Mutating a nanobody against serine arginine-rich splicing factor 4-like isoform X14

The target is serine arginine-rich splicing factor 4-like isoform X14 from Otomorpha.

Target sequence, which may be a single domain of the protein: MQDAVTETGRWAFPLPCGVFQKKVLSLLLDIRHRLKETQPASSAVHIERMDTMEDFELQEQSLSDAQAFDTLVLQISRIGGRNTKDCAHKVLDRLFTNSLMAKFNLKGKGKRGKRPLEGTKVYRAIQEGIMKFDKAATEEFIKGSVAEHLKHAPQRTGGGGFSMP

Starting nanobody sequence: QVQLVETGGGLVQAGGSLRLSCVASGGTSSVSVFGWFRQAPGKERDFVAGIRTNKRRIYYQDSVKGRFTISRDNAKNTVYLQMNSLKPEDTAVYYCKALFLTAYDPFYFSEVWGRGTLVTVSS

This is the structural model for those sequences.
Amino acid sequence: MQDAVTETGRWAFPLPCGVFQKKVLSLLLDIRHRLKETQPASSAVHIERMDTMEDFELQEQSLSDAQAFDTLVLQISRIGGRNTKDCAHKVLDRLFTNSLMAKFNLKGKGKRGKRPLEGTKVYRAIQEGIMKFDKAATEEFIKGSVAEHLKHAPQRTGGGGFSMP
Amino acid sequence: QVQLVETGGGLVQAGGSLRLSCVASGGTSSVSVFGWFRQAPGKERDFVAGIRTNKRRIYYQDSVKGRFTISRDNAKNTVYLQMNSLKPEDTAVYYCKALFLTAYDPFYFSEVWGRGTLVTVSS
């Protein structure tokens, strides 16, 4: 498709309407294609959700590798949320099923039958990922948000019915 | 009391292959999670690969993906590590780790380590 040309060369325009539309659309498609080529290989968060304590322990072991830890922190930082509390809840929901989440509390001391999440490499990755995303987030607020979401997990598995077919 | 015995280590040239085995014995319950770790001279012990009972969830360290394959035989309580395309940087003592449940606390796994097996990859 050629541009309109005048003998004076000052005015390459106006183009006929159909020629203009085709040229603009062609340029937009080329721009869109170029933008797709310059995007990172994938912007989607690829976190395999943990459903059992075996899944958790396997993930925890894998995080002894510093590269794996940093990758998980980065993946968590990309989950996002409207605020710190929403982000913490979305991160937990992405990483854990409700049935697994119900087996944890944050600190664990003084409560039988629950695994403490604080002190694990998984929790450290959650904390670092949220703080990387949300510069206003504090450790204390993240702890509170996580503890609240963990506390309510049994209600979501046992009484809610929302996630069951 | 669960005991782990690793076998299959040795000397191999770069580009070669080895297969490590780790047998768990002495316990009444099956192993829930097997892991392979390695420790190079002067370094801390690094995670290499891990596998759970149903074999659906497998993790690998990034540097070994595509070269190493973890598998398990639940009937024999055995985990394997097939190591292909070996490089000198894979030289380390390889340790097997097993996690299993105890009767006292169903939310914590007991862990046991093997003695390790030396893998040396020469250039």
């Amino acid at each position: 498709m050629q541009d309109a040309v005048t003998e004076t060369g000052r005015w390459a325009f106006p183009l006929p309407c159909g020629v203009f539309q085709k040229k603009v659309l062609s340029l937009l498609l080329d721009i869109r294609h170029r933008l797709k080529e310059t995007q990172p290989a994938s912007s989607a968060v690829h976190i395999e959700r943990m459903d059992t304590m075996e899944d958790f322990e396997l993930q925890e072991q894998s995080l002894s590798d510093a590269q794996a830890f940093d990758t998980l922190v980065l993946q968590i930082s990309r989950i996002g949320g409207r605020n710190t509390k929403d982000c913490a809840h979305k991160v937990l929901d992405r990483l854990f099923t409700n049935s697994l989440m119900a087996k944890f509390n944050l600190k664990g001391k003084g409560k039988r039958g629950k695994r403490p999440l604080e002190g694990t490499k998984v929790y450290r990755a959650i904390q670092e990922g949220i703080m990387k995303f949300d510069k206003a987030a504090t450790e204390e607020f993240i702890k509170g948000s996580v503890a609240e979401h963990l506390k309510h997990a049994p209600q979501r598995t046992g009484g809610g019915g929302f996630s069951m077919p | 009391q669960v005991q782990l015995v690793e076998t299959g280590g040795g000397l191999v040239q770069a580009g070669g292959s080895l297969r490590l085995s780790c047998v768990a014995s002495g316990g009444t319950s099956s192993v829930s999670v097997f892991g392979w770790f390695r420790q190079a001279p002067g370094k801390e012990r690094d995670f290499v690969a891990g596998i759970r009972t149903n074999k659906r969830r497998i993790y690998y360290q990034d540097s070994v993906k595509g070269r190493f394959t973890i598998s398990r035989d639940n009937a024999k309580n055995t985990v394997y590590l097939q190591m292909n395309s070996l490089k000198p940087e894979d030289t380390a003592v390889y340790y097997c780790k097993a996690l299993f449940l105890t009767a006292y606390d169903p939310f914590y796994f007991s862990e046991v380590w093997g003695r390790g097996t030396l893998v040396t990859v020469s250039s």

All structures and effects on binding described here are computed predictions, not laboratory measurements.

The first variant changes the binder's tyrosine 108 to tryptophan (numbering is sequential along each chain). Relative to the starting design, the initial baseline, this mutation gives a predicted binder of about equal strength. Tyr108, in the CDR3 loop, lies against the target's Arg115 and Pro116, and Trp108 meets the same residues. Either aromatic face suits an arginine or a proline, and the larger ring finds no new partner. The baseline keeps Tyr108.

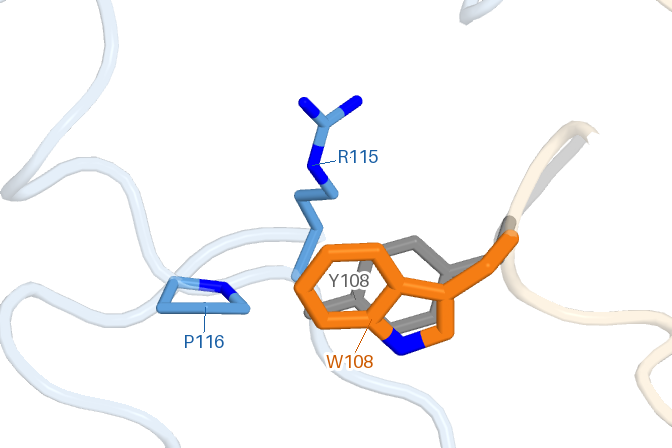
Tyrosine 108 to tryptophan, with the old side chain in gray, the new one in orange and the target's Arg115 and Pro116 in blue. The close-ups each come from a single predicted structure, whose polar contacts are dashed; the description keeps to bonds found in a majority of the models.

Once phenylalanine 107 is mutated to asparagine, the nanobody is predicted to bind more tightly. Phe107, also in CDR3, rests only on the target's Gly113. Asn107 hydrogen bonds to the backbone of that glycine and fits against the target's Met53 and Lys103. Glycine has no side chain for a ring to cover, but its backbone can pair with an amide, which probably explains the gain. This variant becomes the baseline.

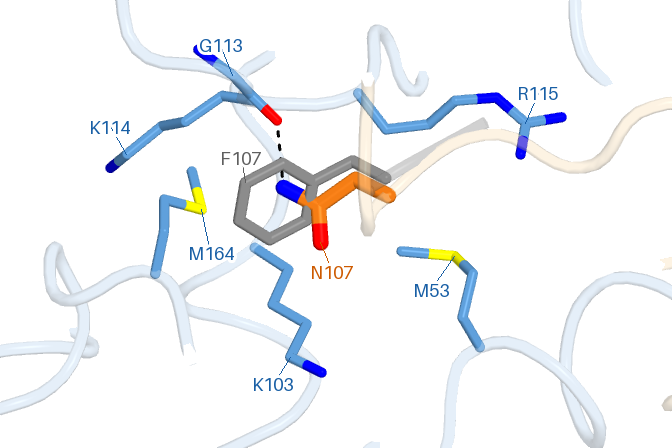
Phenylalanine 107 to asparagine, among target residues including Met53, Lys103 and Gly113.

Changing asparagine 107 to glutamine leaves the binder's modelled hold on the target looser than the baseline's. Gln107 still touches the target's Lys103 and Gly113, but it loses the backbone hydrogen bond and the contact with Met53. Glutamine carries the same amide one methylene farther out, so the position seems to need that group at a particular distance from the main chain. Asn107 stays.

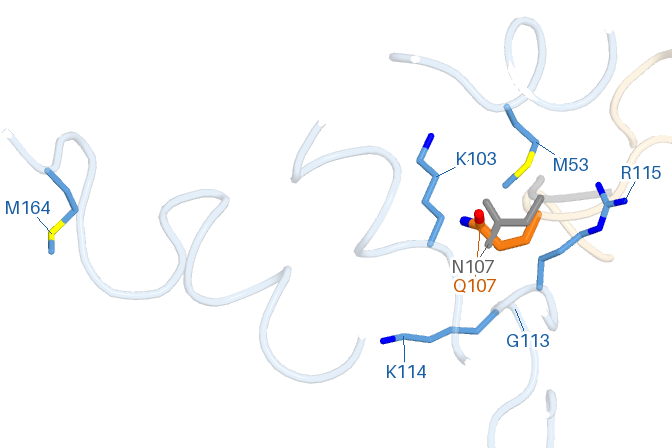
Asparagine 107 to glutamine, near the target's Met53, Lys103 and Gly113.

The next variant combines glycine 35 to arginine with tyrosine 59 to glutamate. Compared with the baseline, it is predicted to be a far poorer binder. In the baseline, Gly35 of CDR1 just grazes the target's Gln61, while Tyr59 of CDR2 lies across the target's helical Leu58, Gln59 and Ser62 and hydrogen bonds to Gln59. The variant cannot be placed reliably on the target, so its contacts are unknown. Arginine may be too bulky for a glycine's space, and glutamate would trade a broad ring for a charge beside a leucine, but the effects cannot be separated. Both mutations are discarded.

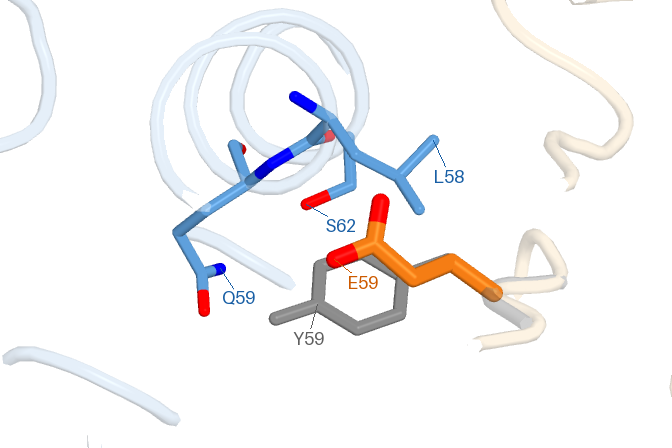
Tyrosine 59 to glutamate, with the variant laid onto the earlier design's pose beside the target's Leu58, Gln59 and Ser62.

Once valine 33 to isoleucine and aspartate 105 to asparagine are introduced together, predicted binding becomes tighter. Val33 in CDR1 sits against the target's Glu54 and Leu58, and Ile33, one carbon larger, also reaches Glu57. Asp105 in CDR3 only brushes the target's Gly113, and Asn105 has no consistent partner. Elsewhere, a backbone hydrogen bond appears between the binder's Asp62 and the target's Asp65. Fuller coverage of the helix is a plausible cause, although removing a negative charge may also matter. Both mutations enter the baseline.

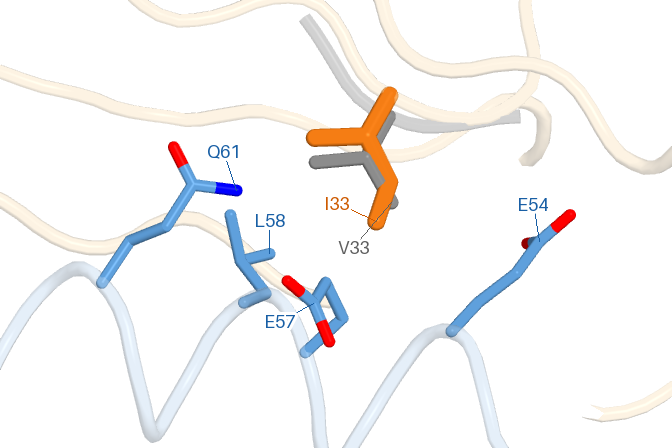
Valine 33 to isoleucine, with the target's Glu54, Glu57, Leu58 and Gln61.

Mutating serine 110 to aspartate leaves the predicted hold on the target about as it was. Neither side chain at this CDR3 position makes a lasting contact with the target, so the added charge appears to have nothing to pair with. The baseline retains Ser110.

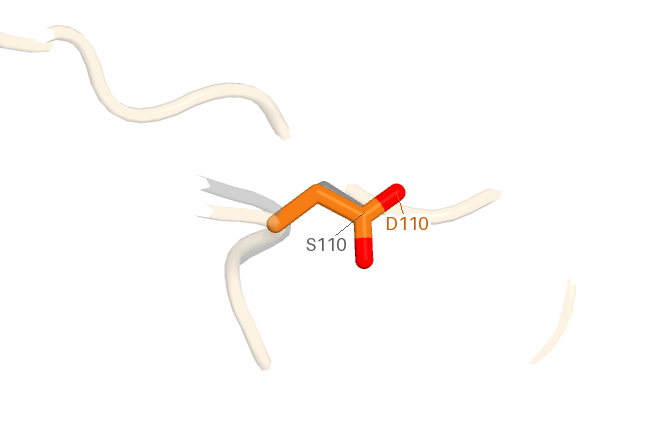
Serine 110 to aspartate, with no target residue close enough to be drawn.

Relative to the baseline, isoleucine 51 to proline makes the nanobody a much poorer binder in the prediction. Ile51 in CDR2 hardly reaches the target's Leu58. Pro51 presses on it more fully, but the whole binder shifts. The binder's Phe47 moves from the target's Ser62 to Ser64, and the binder's Thr53 and Tyr59 gain hydrogen bonds to the target's Glu48 and Asp65, respectively. Meanwhile the binder's Ile33 leaves the target's Glu57, and the binder's Arg52 loses its hydrogen bond to the target's Thr52. Proline restricts the backbone and has no amide hydrogen, so it probably distorts the base of CDR2 at a cost that the new contacts do not repay. Ile51 stays.

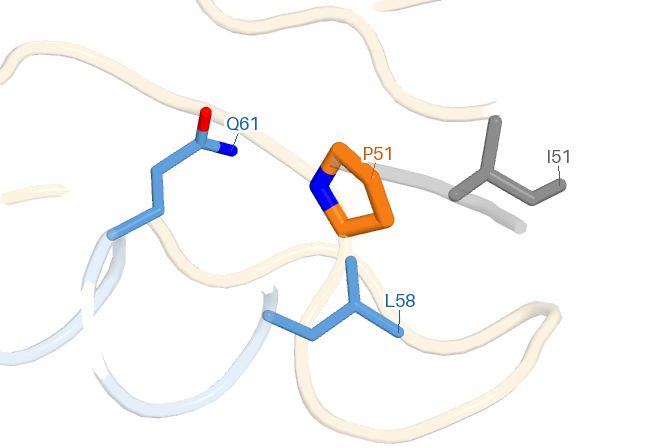
Isoleucine 51 to proline, with the target's Leu58 and Gln61.

Once phenylalanine 109 is changed to histidine, the computed binding becomes far weaker. Phe109 in CDR3 lies on the target's helical Met53, Glu54 and Glu57. His109 keeps all of these neighbours, although the binder's Asn107 loses touch with the target's Met53 and Lys103. The smaller, more polar ring is probably a poor match for methionine and the nonpolar stems of the glutamates, and it may also support the neighbouring loop less well. The baseline keeps Phe109.

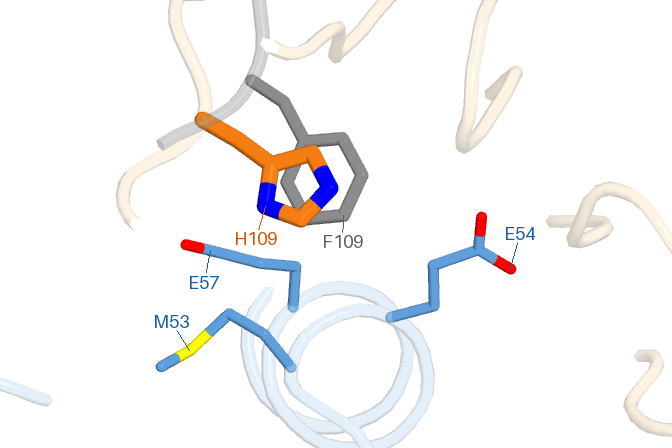
Phenylalanine 109 to histidine, with the target's Met53, Glu54 and Glu57.

Serine 32 to alanine leaves the binder's expected grip essentially unchanged. In the baseline, Ser32 of CDR1 only skims the target's Glu54, and Ala32 does the same, which suggests that the hydroxyl contributes little. The mutation is not carried forward.

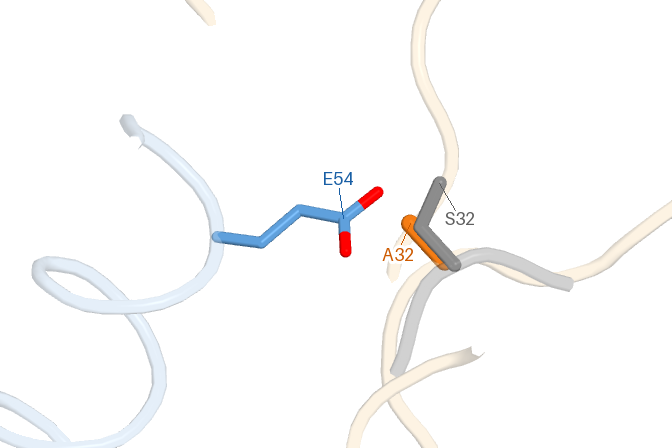
Serine 32 to alanine, beside the target's Glu54.

Against the baseline, leucine 99 to tyrosine together with phenylalanine 109 to leucine yields a poorer predicted binder. Leu99 in CDR3 contacts the target's Glu57, and Tyr99 keeps that contact while also touching and hydrogen bonding to the target's Gln61. The binder's Lys55 gains salt bridges to the target's Asp51 and Asp55. However, Leu109 meets the target's Glu54 and Glu57 without reaching Met53, and the binder's Asn107 parts from the target's Lys103. Given the histidine result, the loss of the phenyl ring may well outweigh the added polar contacts, though Tyr99 could share the blame. Neither mutation is kept.

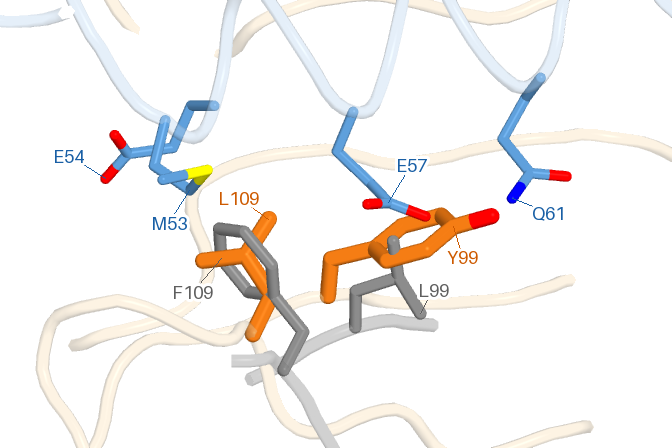
Leucine 99 to tyrosine and phenylalanine 109 to leucine, with the target's Met53, Glu54, Glu57 and Gln61.

With lysine 55 mutated to glycine, the nanobody becomes a tighter binder in the prediction. Neither residue at this CDR2 position holds a persistent contact with the target, and the only change at the interface is that the binder's Leu99 moves from the target's Glu57 to Gln61. The contacts do not explain the gain, though glycine might let the loop turn with less strain. Gly55 joins the baseline.

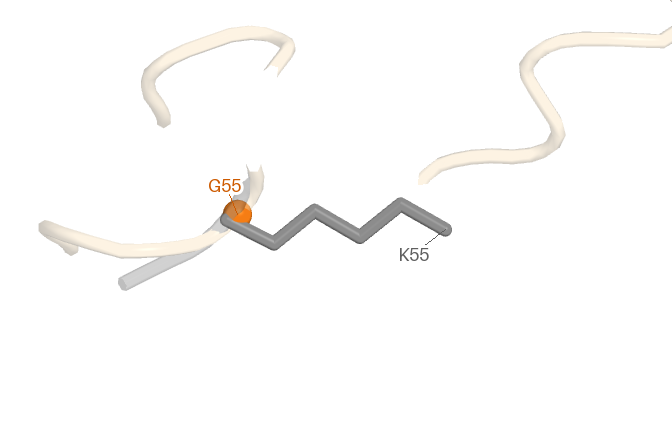
Lysine 55 to glycine, with no target residue near enough to appear.

Changing threonine 102 to arginine leaves the modelled hold much the same as the baseline's. Neither Thr102 nor Arg102, in CDR3, settles against the target. The binder's Leu99 loses its contact with the target's Gln61 at no evident cost, so that contact may be of little importance. Thr102 is retained.

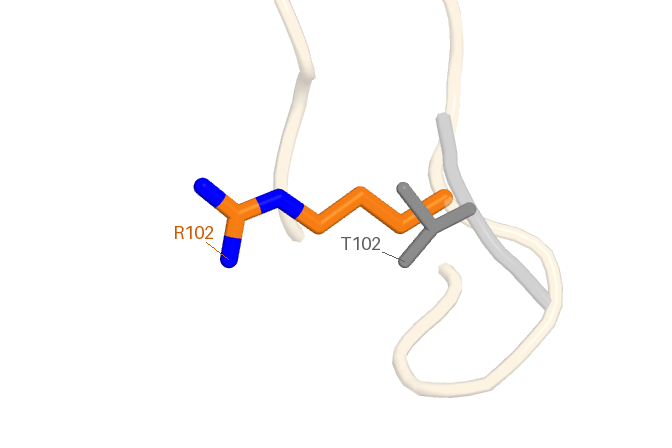
Threonine 102 to arginine, with no target residue within drawing distance.

The next variant changes arginine 52 to leucine, phenylalanine 100 to serine, leucine 101 to proline and tyrosine 108 to leucine. Relative to the baseline, these mutations make a better predicted binder. Arg52 in CDR2 hydrogen bonds to the target's Thr52, lies along Glu54 and Asp55, and forms a salt bridge with Asp55. Leu52 gives up those polar bonds and nestles against the target's Glu54 and Leu58, while the binder's Arg56 takes up a salt bridge to Asp55. In CDR3, position 100 still has no regular partner, Pro101 grazes the target's Glu54 as Leu101 does, and Leu108 replaces Tyr108 against the target's Arg115.

Farther off, the binder's Asn105 comes to rest on the target's Gly113, and the binder's Ile33 leaves the target's Glu54. The target's Asp65 loses its backbone hydrogen bond with the binder's Asp62 and acquires a like-charged neighbour in the binder's Asp46. One reasonable reading is that Leu52 adds nonpolar contact while Arg56 preserves the charge pairing, but no mutation here can be credited alone. All four pass into the baseline.

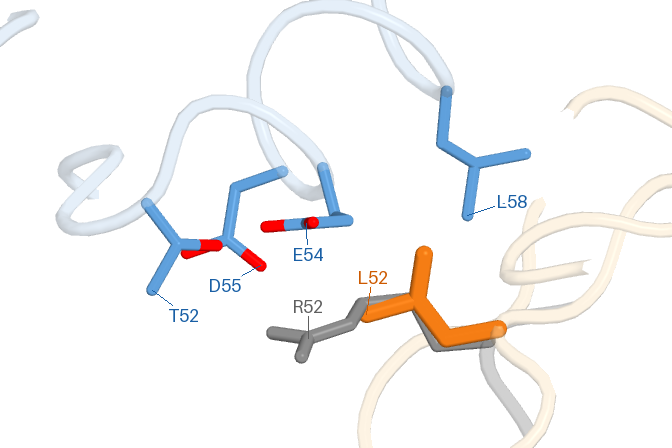
Arginine 52 to leucine, with the target's Thr52, Glu54, Asp55 and Leu58.

When serine 110 to aspartate is introduced into this new baseline, predicted binding becomes neither tighter nor weaker. As before, neither residue engages the target steadily, even with CDR3 altered nearby. Ser110 stays.

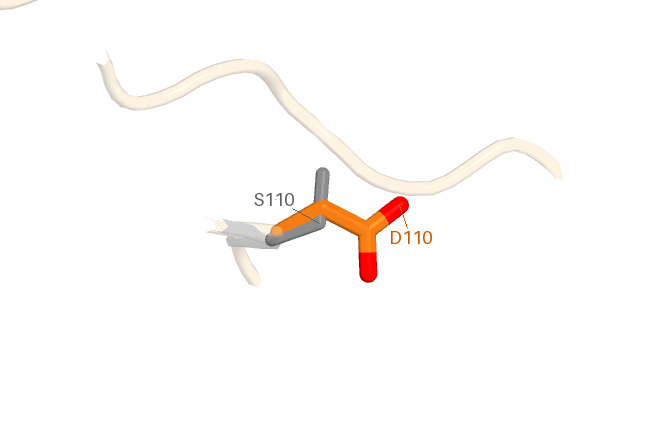
Serine 110 to aspartate, with no target residue close enough to show.

Isoleucine 33 to valine, paired with asparagine 54 to arginine, leaves the computed hold about where it was. Val33 touches the target's Glu57 and Leu58 just as Ile33 does, and the binder's position 54, in CDR2, has no stable contact in either form. The binder's Ser32 and Leu99 gain contacts with the target's Glu54 and Glu57, respectively, while the binder's Arg56 loses its salt bridge to the target's Asp55. Valine may suffice in this setting, or the changes may offset each other. The baseline is unchanged.

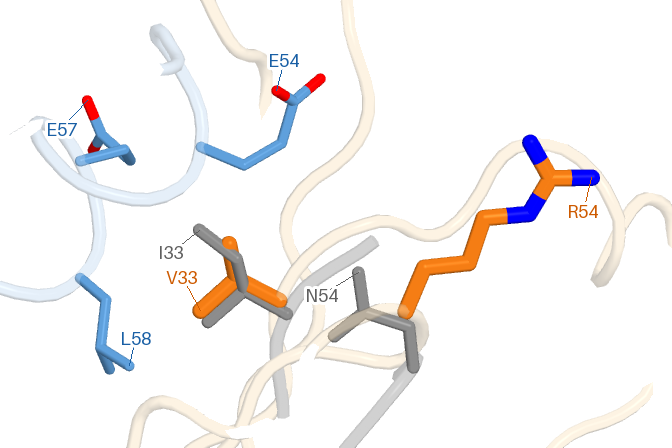
Isoleucine 33 to valine and asparagine 54 to arginine, with the target's Glu54, Glu57 and Leu58.

The best design therefore differs from the start by Ile33, Leu52, Gly55, Ser100, Pro101, Asn105, Asn107 and Leu108. It is predicted to bind far better than the starting nanobody, and its interface is modelled with confidence.

Its sequence is: QVQLVETGGGLVQAGGSLRLSCVASGGTSSVSIFGWFRQAPGKERDFVAGILTNGRRIYYQDSVKGRFTISRDNAKNTVYLQMNSLKPEDTAVYYCKALSPTAYNPNLFSEVWGRGTLVTVSS

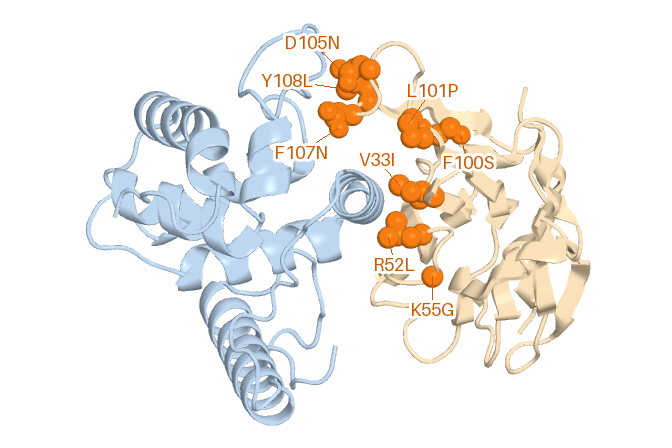
The whole final complex, with the target in pale blue, the binder in pale orange and the side chains that differ from the start as orange spheres.

Against this target, the predictions favor a binder that covers the helical surface from Met53 to Ser62 with nonpolar and aromatic side chains. The binder's Ile33, Leu52 and Tyr59 gather around the target's Leu58, with Tyr59 also hydrogen bonding to the target's Gln59, and the binder's Phe47 covers the target's Gln61 and Ser62. At binder position 109, over the target's Met53, Glu54 and Glu57, phenylalanine fares best among the residues tried.

Around that core, the predictions favor well-placed polar groups. In the best design, the binder's Arg56 and Arg57 pair with the target's Asp55, Arg57 also pairs with the target's Glu48, and the binder's Lys97 hydrogen bonds to the target's Gln61. Short amides at binder positions 105 and 107 bond to the backbone of the target loop from Gly110 to Lys114, and at 107 asparagine is preferred to both phenylalanine and glutamine. Binder position 108 accepts aromatic or aliphatic side chains against the target's Arg115, while positions 32, 102 and 110 appear indifferent to the mutations tried.

The binder mutations that the predictions disfavor are proline at 51, histidine at 109, glutamine at 107, Arg35 combined with Glu59, and Tyr99 combined with Leu109. Some of these bring new hydrogen bonds or salt bridges, which suggests that extra polar contacts are worth less here than preserving the pose and the nonpolar fit on the helix.